# Swapping residues in a nanobody against an anti-sigma factor antagonist

The target, an anti-sigma factor antagonist from Chloroflexota: MEMKTRLVDKVNIIDISGRLDANTVAPVAAWLEQMTTKPGCRVLVNLSETIFVDSTGLATLVQGMKRSQQHQGEIYLCGMRRSVYMTFELTRLDKAFTIFADEEHALKAFAK

The starting nanobody, numbered sequentially along its chain: QVQLVESGGGLVQAGGSLRLSCAASGFSIEGKAAAWYRQAPGKEREWVAAIIGPSGRTKYADSVKGRFTISRDNAKNTVYLQMNSLKPEDTAVYYCYVDSYEAYWGQGTQVTVSA

In silico complex, binder last:
């Protein structure tokens, strides 16, 4: 698992490559905690290079979403390939997260 | 088969109202980002309104604020655009857009507002 972080138009972006699972999640969880405790945070998780997410990876993203809401912020997800999206769908998390097909549409949604 | 079908367009006099519907099939709109776009003849497609995420936060283009209302009915799997106080400059083909794992577009419905 590799992660890269970016700042675009006041949106903090994390790009997650490879597997987001119990063995790899720790640095992502730490970064999300740091970002989602900021008042009014705008966080985008780009999953375009993510090949797999397990229950620990999902729980980490859910904790980030809940923390962002507690601080009047937002977390969006984008770029999922079908196999990753099915994991969200089977757990009904596709209805809990704000998900976009790509980064461009996610960034536009943060605007305004 | 995934499909978005717009309906409710037509000819209306200035000052009138129309309600557009966008019925989704093959996937659930619940929690999704949805929007209406429009394209007048000879112009680029422009964003009109959006309803975003599970919270259902709404956003509007300045040109339609206070006149148009976007809403979502999860039970009917349908997105709506209520258009009030219509003006001739609202004349366009209106397109439904829904985003999730993939982005989906409808085929469009014509709205014509006569003076």
């Amino acid at each position: 698992m590799e992660m890269k972080t970016r700042l675009v138009d006041k949106v903090n972006i994390i790009d997650i490559s490879g597997r987001l699972d119990a063995n790899t999640v720790a640095p992502v969880a730490a970064w999300l905690e740091q970002m989602t405790t900021k008042p009014g945070c705008r966080v985008l998780v780009n999953l375009s290079e993510t090949i797999f997410v397990d229950s620990t990876g999902l729980a980490t993203l859910v904790q980030g979403m809940k923390r962002s809401q507690q601080h009047q912020g937002e977390i969006y997800l984008c770029g999922m390939r079908r196999s990753v999206y099915m994991t969200f769908e089977l757990t009904r998390l596709d209805k809990a997260f704000t998900i976009f097909a790509d980064e461009e549409h996610a960034l536009k949604a943060f605007a305004k | 088969q995934v499909q978005l079908v717009e309906s409710g367009g037509g000819l209306v006099q200035a000052g009138g109202s129309l309600r557009l519907s966008c019925a989704a099939s093959g996937f659930s709109i619940e929690g999704k980002a949805a929007a209406w776009y429009r394209q007048a003849p000879g112009k680029e497609r422009e964003w009109v309104a959006a309803i975003i995420g599970p919270s259902g936060r709404t956003k509007y283009a300045d040109s339609v604020k206070g006149r148009f209302t976007i809403s979502r009915d999860n039970a009917k799997n349908t997105v709506y655009l209520q258009m009030n106080s219509l003006k001739p400059e609202d004349t366009a083909v209106y397109y439904c857009y829904v985003d999730s794992y993939e982005a989906y577009w409808g085929q469009g419905t014509q709205v014509t507002v006569s003076a």

All structures and binding changes here are computed, and none is confirmed by experiment.

## Gly53Tyr and Asp99Ser

Q: Binder Gly53 grazes target Thr98, while binder Asp99 meets target Phe100 and hydrogen-bonds to the Ala101 backbone. What happens with tyrosine in place of Gly53 and serine in place of Asp99?

A: The mutant scores below the starting design, which remains the baseline. Serine keeps both contacts and tyrosine reaches target Lys95, but two salt bridges vanish, a plausible cost: binder Glu30 to target Lys95, and binder Lys32 to target Asp94.

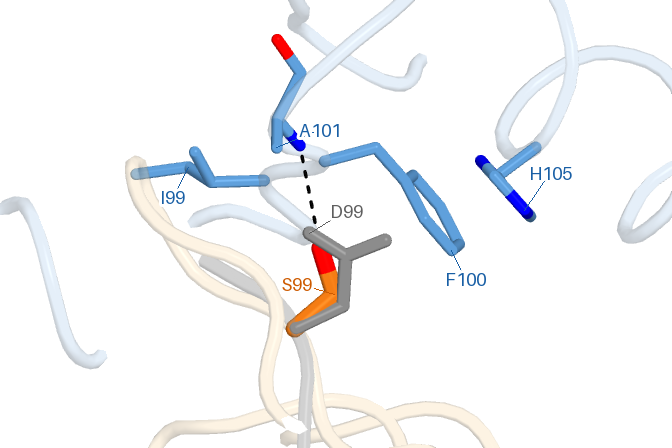
Asp99Ser, with the old side chain gray, the new one orange, and target Phe100, Ala101 and His105 blue. The close-ups each come from a single predicted structure, whose polar contacts are dashed; a bond that most other predictions lack is treated as absent in the text.

## Ile52Lys and Asp99Leu

Q: Binder Ile52 rests against target Tyr76 and Ala109. What about lysine in place of Ile52, with leucine in place of the hydrogen-bonding Asp99?

A: Binding is predicted to weaken sharply, and no reliable pose emerges. Charge at a hydrophobic contact and a lost hydrogen bond are both suspects.

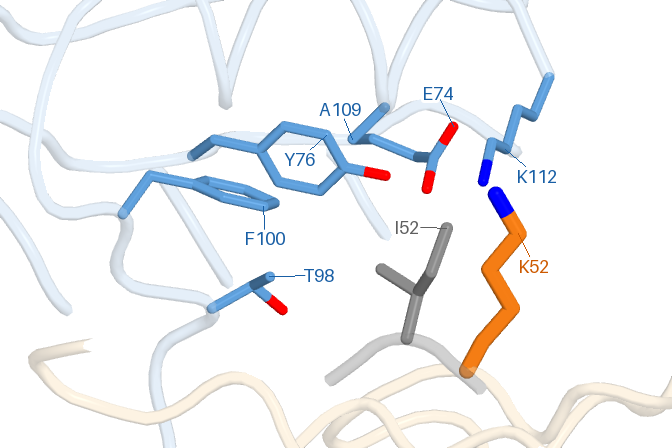
Ile52Lys near target Tyr76, Phe100 and Ala109.

## Glu30Ser and Asp99Ser

Q: Can the binder take serine in place of both Glu30, which pairs with target Lys95, and Asp99, which bonds to target Ala101?

A: This mutant scores below the baseline. Ser99 again keeps the backbone bond, but Ser30 hardly reaches target Lys95, so the missing salt bridge may be responsible.

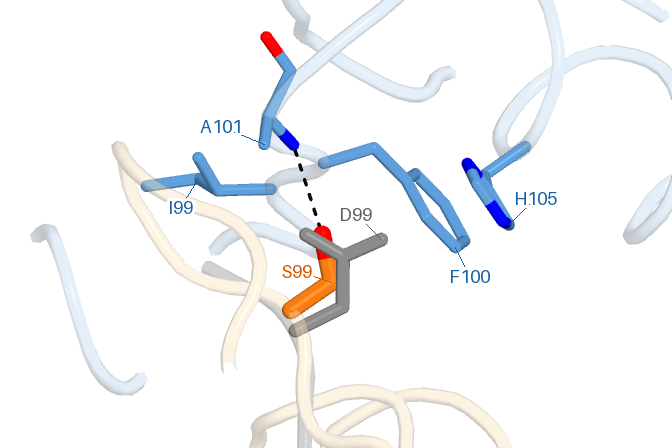
Asp99Ser beside target Phe100, Ala101 and His105.

## Gly31Lys and Asp99Ile

Q: Binder Gly31 skims target Lys95 and Phe97. What follows from lysine in place of Gly31 and isoleucine in place of the backbone-binding Asp99?

A: The pair scores far below the baseline and cannot be placed with confidence. Isoleucine's side chain cannot hydrogen-bond, and the new lysine might repel target Lys95.

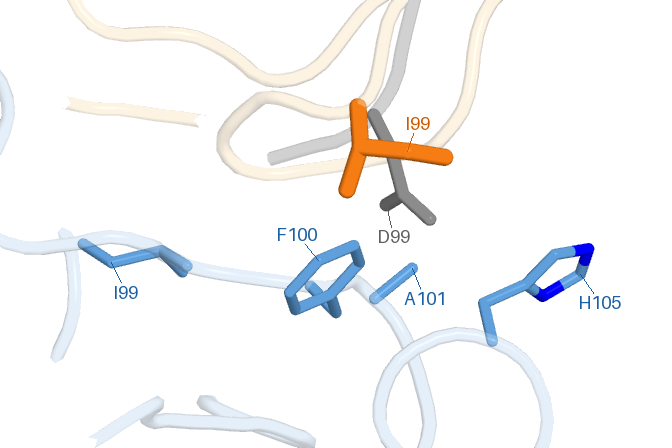
Asp99Ile laid onto the earlier design's pose, near target Phe100, Ala101 and His105.

## Gly31Ala and Glu102Arg

Q: Binder Gly31 and Glu102 make only glancing contacts, the latter with target Ala101. What do alanine in place of Gly31 and arginine in place of Glu102 do?

A: They are predicted to strengthen binding, and both enter the baseline. Alanine's methyl group settles against target Lys95, which may help. Arginine stays peripheral, so contacts do not explain any contribution from the charge reversal.

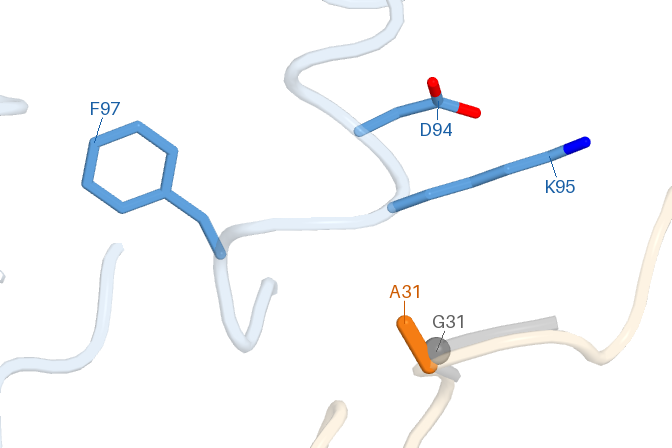
Gly31Ala beside target Asp94, Lys95 and Phe97.

## Glu30Tyr and Ile52Met

Q: Binder Glu30 pairs with target Lys95, and binder Ile52 leans on target Tyr76. How do tyrosine in place of Glu30 and methionine in place of Ile52 fare?

A: Predicted binding weakens. Methionine adds contact with target Ala109, and tyrosine still touches Lys95, but a neutral ring probably cannot make up for the salt bridge.

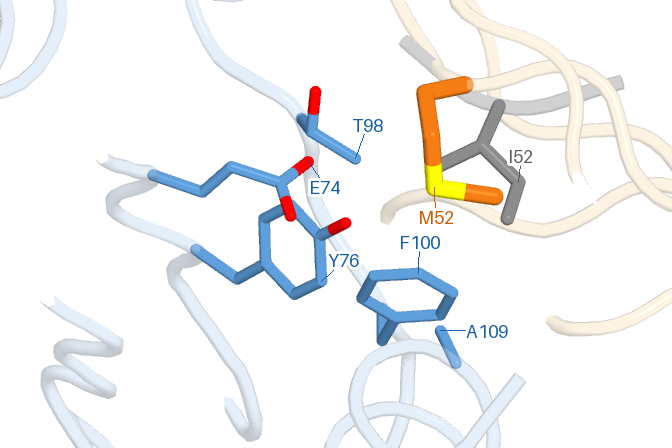
Ile52Met near target Tyr76 and Ala109.

## Lys32Tyr and Ile52Met

Q: Binder Lys32 forms a salt bridge with target Asp94. What if tyrosine in place of Lys32 accompanies methionine in place of Ile52, beside target Tyr76?

A: The mutant scores below the baseline. Tyrosine finds no steady partner, and methionine only brushes target Tyr76. These losses apparently outweigh new bonds from binder Lys59 to target Glu74 and Tyr76.

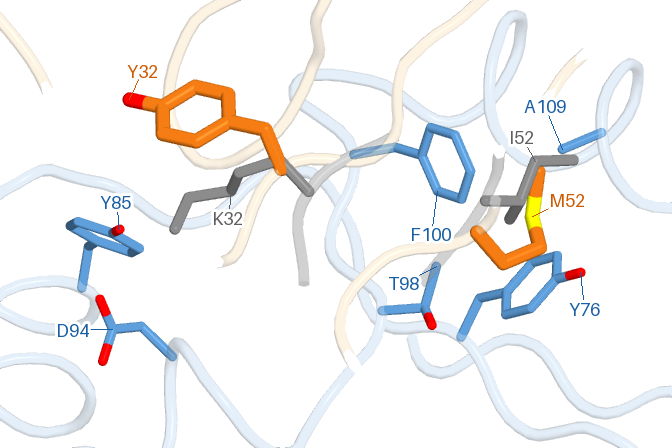
Ile52Met and Lys32Tyr with target Tyr76, Tyr85 and Asp94.

## Ala33Leu and Tyr101Ile

Q: Binder Ala33 touches target Phe100, and binder Tyr101 lies against target Arg82 and Tyr85. What comes of leucine in place of Ala33 and isoleucine in place of Tyr101?

A: The swaps are predicted to weaken binding greatly. Leucine keeps its contact, but isoleucine loses target Arg82, and the salt bridge to target Asp94 disappears. A branched chain may be a poor substitute for a broad ring.

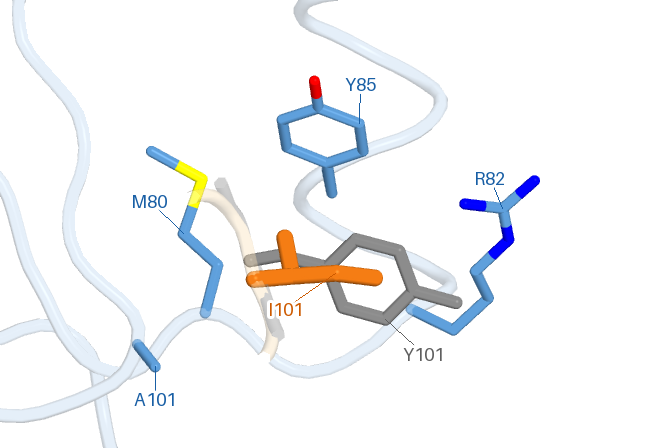
Tyr101Ile beside target Arg82 and Tyr85.

## Arg57Ile and Tyr101Ala

Q: Binder Arg57 pairs with target Glu74 and hydrogen-bonds to Tyr76. What about isoleucine in place of Arg57, plus alanine in place of Tyr101, the ring against target Arg82 and Tyr85?

A: This scores far below the baseline. Isoleucine makes neither polar bond, and alanine retains only target Tyr85. Both losses probably matter.

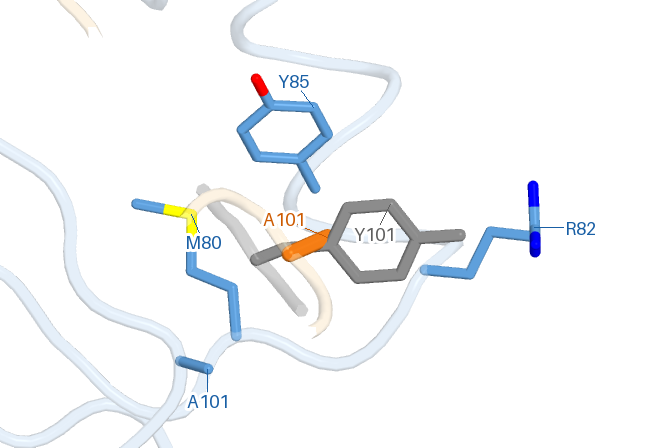
Tyr101Ala near target Arg82 and Tyr85.

## Tyr97Met and Tyr101Phe

Q: Binder Tyr97 touches and hydrogen-bonds to target His105, while binder Tyr101 spans target Arg82 and Tyr85. What happens with methionine in place of Tyr97 and phenylalanine in place of Tyr101?

A: The mutant scores above the baseline and replaces it. Phenylalanine keeps both contacts, suggesting the hydroxyl is dispensable. Methionine stays against target His105, which now hydrogen-bonds to binder Asp99, and binder Trp47 reaches target Lys108. These gains may offset a backbone bond lost by binder Ser100.

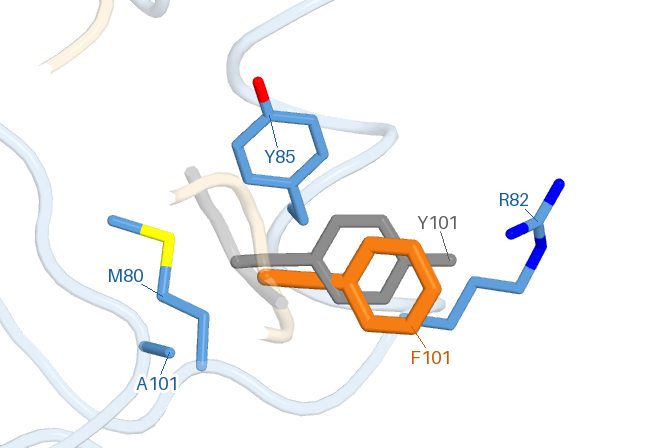
Tyr101Phe with target Met80, Arg82 and Tyr85.

## Arg57Leu and Asp99Met

Q: Binder Arg57 bonds to target Glu74 and Tyr76, and binder Asp99 to target Ala101 and His105. How do leucine in place of Arg57 and methionine in place of Asp99 fare?

A: Predicted binding weakens severely, and the pose is uncertain. Presumably these hydrophobic side chains cannot replace the polar bonds.

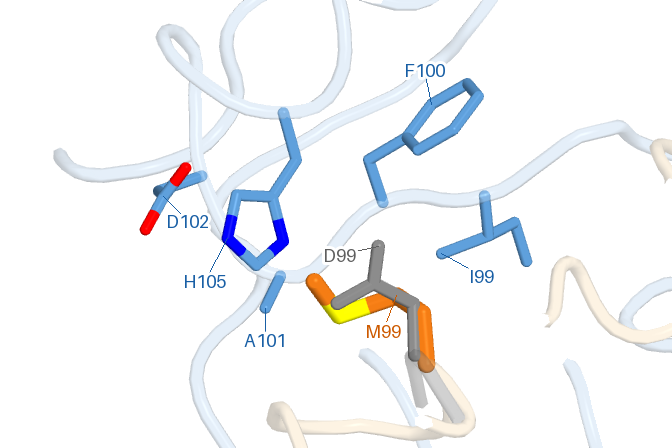
Asp99Met laid onto the earlier design's pose, near target Phe100, Ala101 and His105.

## Pro54Arg and Ala103Met

Q: Binder Pro54 nestles against target Ala96, Phe97 and Thr98, while binder Ala103 grazes target Ala101 and His105. What do arginine in place of Pro54 and methionine in place of Ala103 do?

A: The mutant scores about level with the baseline, which stays. Arginine makes only faint contacts and the salt bridge to target Lys95 goes. Methionine's contact with target His105 and new hydrogen bonds from binder Ala31 and Lys32 may compensate.

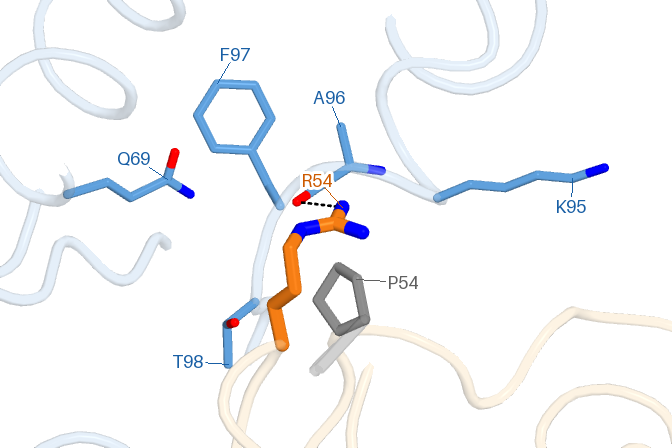
Pro54Arg beside target Gln69, Ala96 and Thr98.

## Gly53Ser and Phe101Met

Q: Binder Gly53 skims target Thr98, and binder Phe101 covers target Arg82 and Tyr85. What about serine in place of Gly53 and methionine in place of Phe101?

A: Binding is predicted to weaken markedly. Serine's backbone bonds to target Thr98, and methionine keeps both neighbours while adding Arg81, but binder Glu30, Trp47 and Ile52 each lose a contact. The missing ring may matter, though the contacts hardly explain so large a drop.

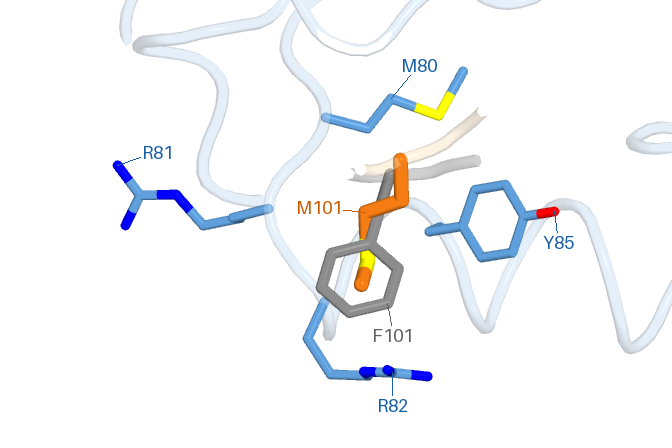
Phe101Met with target Arg81, Arg82 and Tyr85.

## Asp99Pro and Ser100Tyr

Q: Binder Asp99 hydrogen-bonds to target Ala101 and His105, and binder Ser100 to target Tyr85. What follows from proline in place of Asp99 and tyrosine in place of Ser100?

A: The pair scores far below the baseline. Tyrosine lies against target Tyr85 and bonds to Glu89, but proline keeps only the contact with target Phe100. Losing both of aspartate's hydrogen bonds while constraining the loop is the likelier cause.

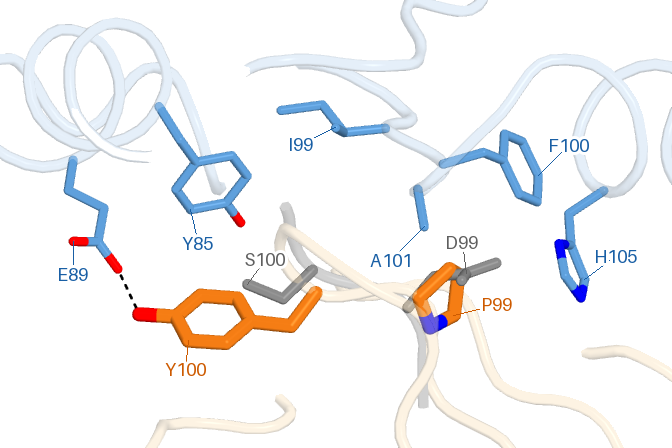
Asp99Pro and Ser100Tyr with target Tyr85, Glu89, Phe100 and His105.

## Lys32Tyr and Lys59Leu

Q: Binder Lys32 now hydrogen-bonds to target Tyr85, and binder Lys59 to the backbone of target Ala109. What happens with tyrosine in place of Lys32 and leucine in place of Lys59?

A: Predicted binding weakens drastically, with no trustworthy pose. Removing both amino groups may release two separate polar anchors.

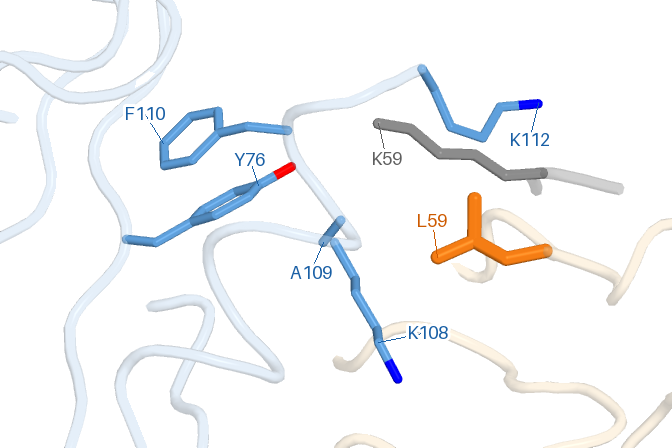
Lys59Leu near target Tyr76, Ala109 and Lys112.

## Ser100Tyr and Phe101Tyr

Q: Binder Ser100 bonds to target Tyr85, and binder Phe101 touches that ring and target Arg82. What if the binder has tyrosine in place of both?

A: This is predicted to strengthen binding and becomes the baseline. Binder Tyr100 rests against target Tyr85 and Glu89, hydrogen-bonding to the latter, while the restored Tyr101 keeps its neighbours. Binder Ile52 also reaches target Phe100. The broader contact from Tyr100 plausibly helps, although neither swap is tested alone.

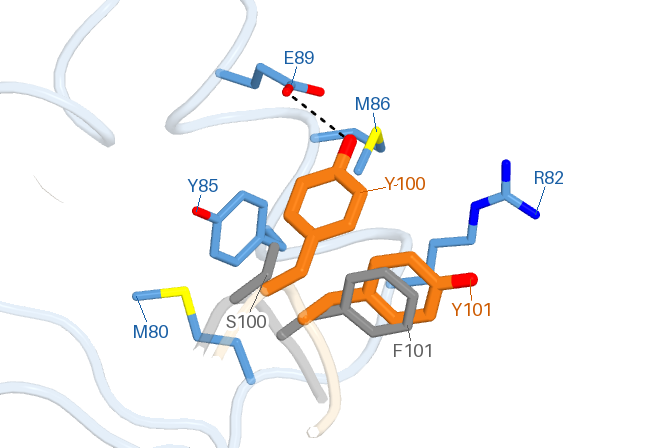
Ser100Tyr and Phe101Tyr with target Arg82, Tyr85 and Glu89.

## Ala33Val and Lys59Tyr

Q: Binder Ala33 meets target Phe100, and binder Lys59 bonds to the target backbone at Ala109 and Ala111. How do valine in place of Ala33 and tyrosine in place of Lys59 fare?

A: They score below the baseline. Valine keeps its contact, but tyrosine trades both hydrogen bonds for contact with target Lys112. Lysine's amino group probably suits the backbone at this helix end better.

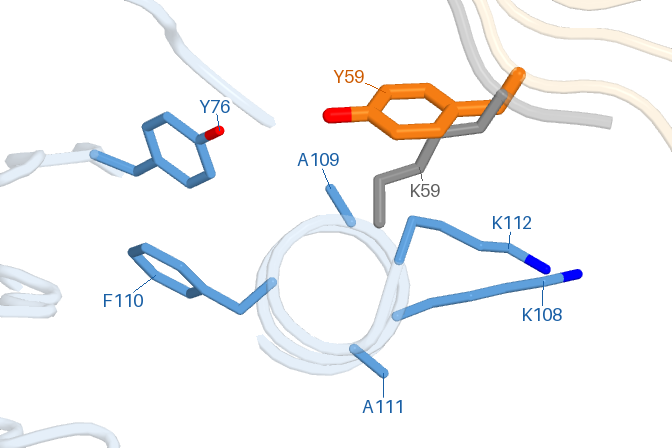
Lys59Tyr beside target Ala109, Ala111 and Lys112.

## Pro54Gly and Arg102Tyr

Q: Binder Pro54 sits against target Ala96 through Thr98, while binder Arg102 brushes target Ala101. What comes of glycine in place of Pro54 and tyrosine in place of Arg102?

A: Binding is predicted to weaken greatly. Glycine makes no lasting contact, and tyrosine stays peripheral. Losing proline's surface and rigidity is a likely cause, though the lost charge could contribute.

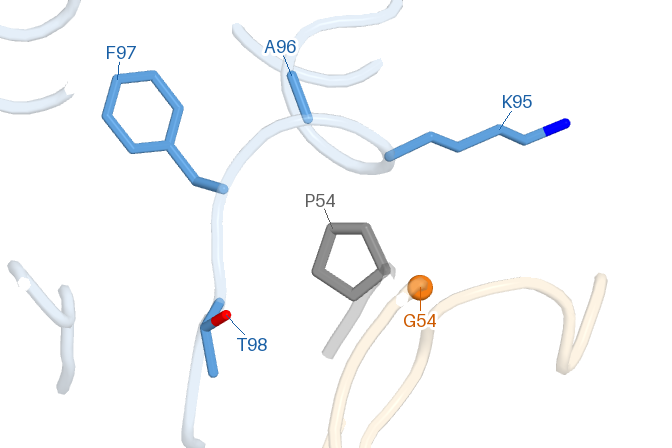
Pro54Gly near target Ala96, Phe97 and Thr98.

## Gly53His and Tyr100Val

Q: Binder Gly53 grazes target Thr98, and binder Tyr100 engages target Tyr85 and Glu89. What about histidine in place of Gly53 and valine in place of Tyr100?

A: The mutant scores below the baseline. His53 bonds to target Lys95 and Thr98, but valine loses target Glu89, and binder Glu30 and Pro54 lose contacts. Every replacement for Gly53 coincides with looser packing by Glu30, suggesting that a side chain here disturbs its neighbours.

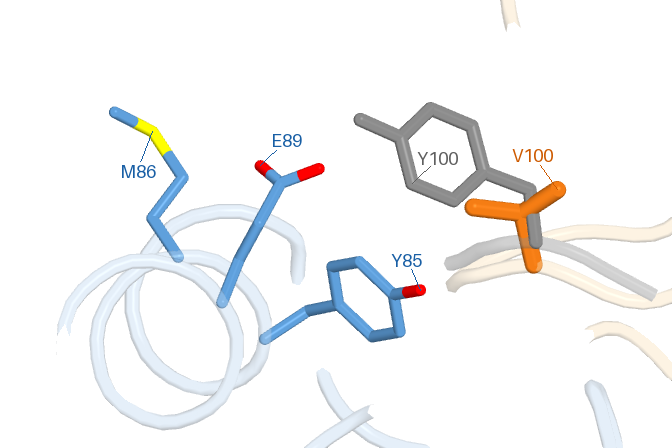
Tyr100Val with target Tyr85, Met86 and Glu89.

## Gly31Ala, Tyr97Met, Ser100Tyr and Glu102Arg together

The best design carries these four swaps and scores far above the start: QVQLVESGGGLVQAGGSLRLSCAASGFSIEAKAAAWYRQAPGKEREWVAAIIGPSGRTKYADSVKGRFTISRDNAKNTVYLQMNSLKPEDTAVYYCMVDYYRAYWGQGTQVTVSA

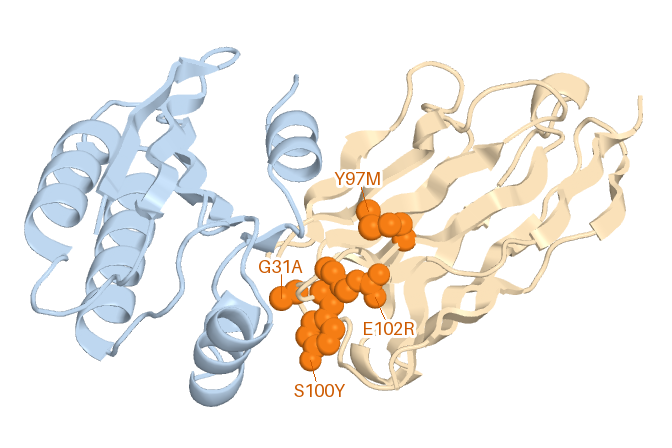
The final complex, with the target pale blue, the binder pale orange and side chains that differ from the start as orange spheres.

## What this target wants from a binder

The predictions favor aspartate at binder position 99, lying against target Phe100 and hydrogen-bonding to Ala101 and His105. They also favor tyrosine at binder position 100, reaching target Tyr85 and Glu89, and an aromatic ring at 101, against target Arg82 and Tyr85.

Around these, the models prefer charged anchors: binder Glu30, Lys32 and Arg57 opposite target Lys95, Asp94 and Glu74 respectively, and binder Lys59 at the backbone of target Ala109 and Ala111. The binder's Ala31, Ala33, Ile52, Pro54 and Met97 supply nonpolar contact, with glycine kept at 53.

Because the swaps come in pairs, each preference is an inference. Still, the predictions argue against hydrophobic residues at binder position 99, nonaromatic ones at 101, glycine at 54, and trading a charged anchor for an uncharged side chain.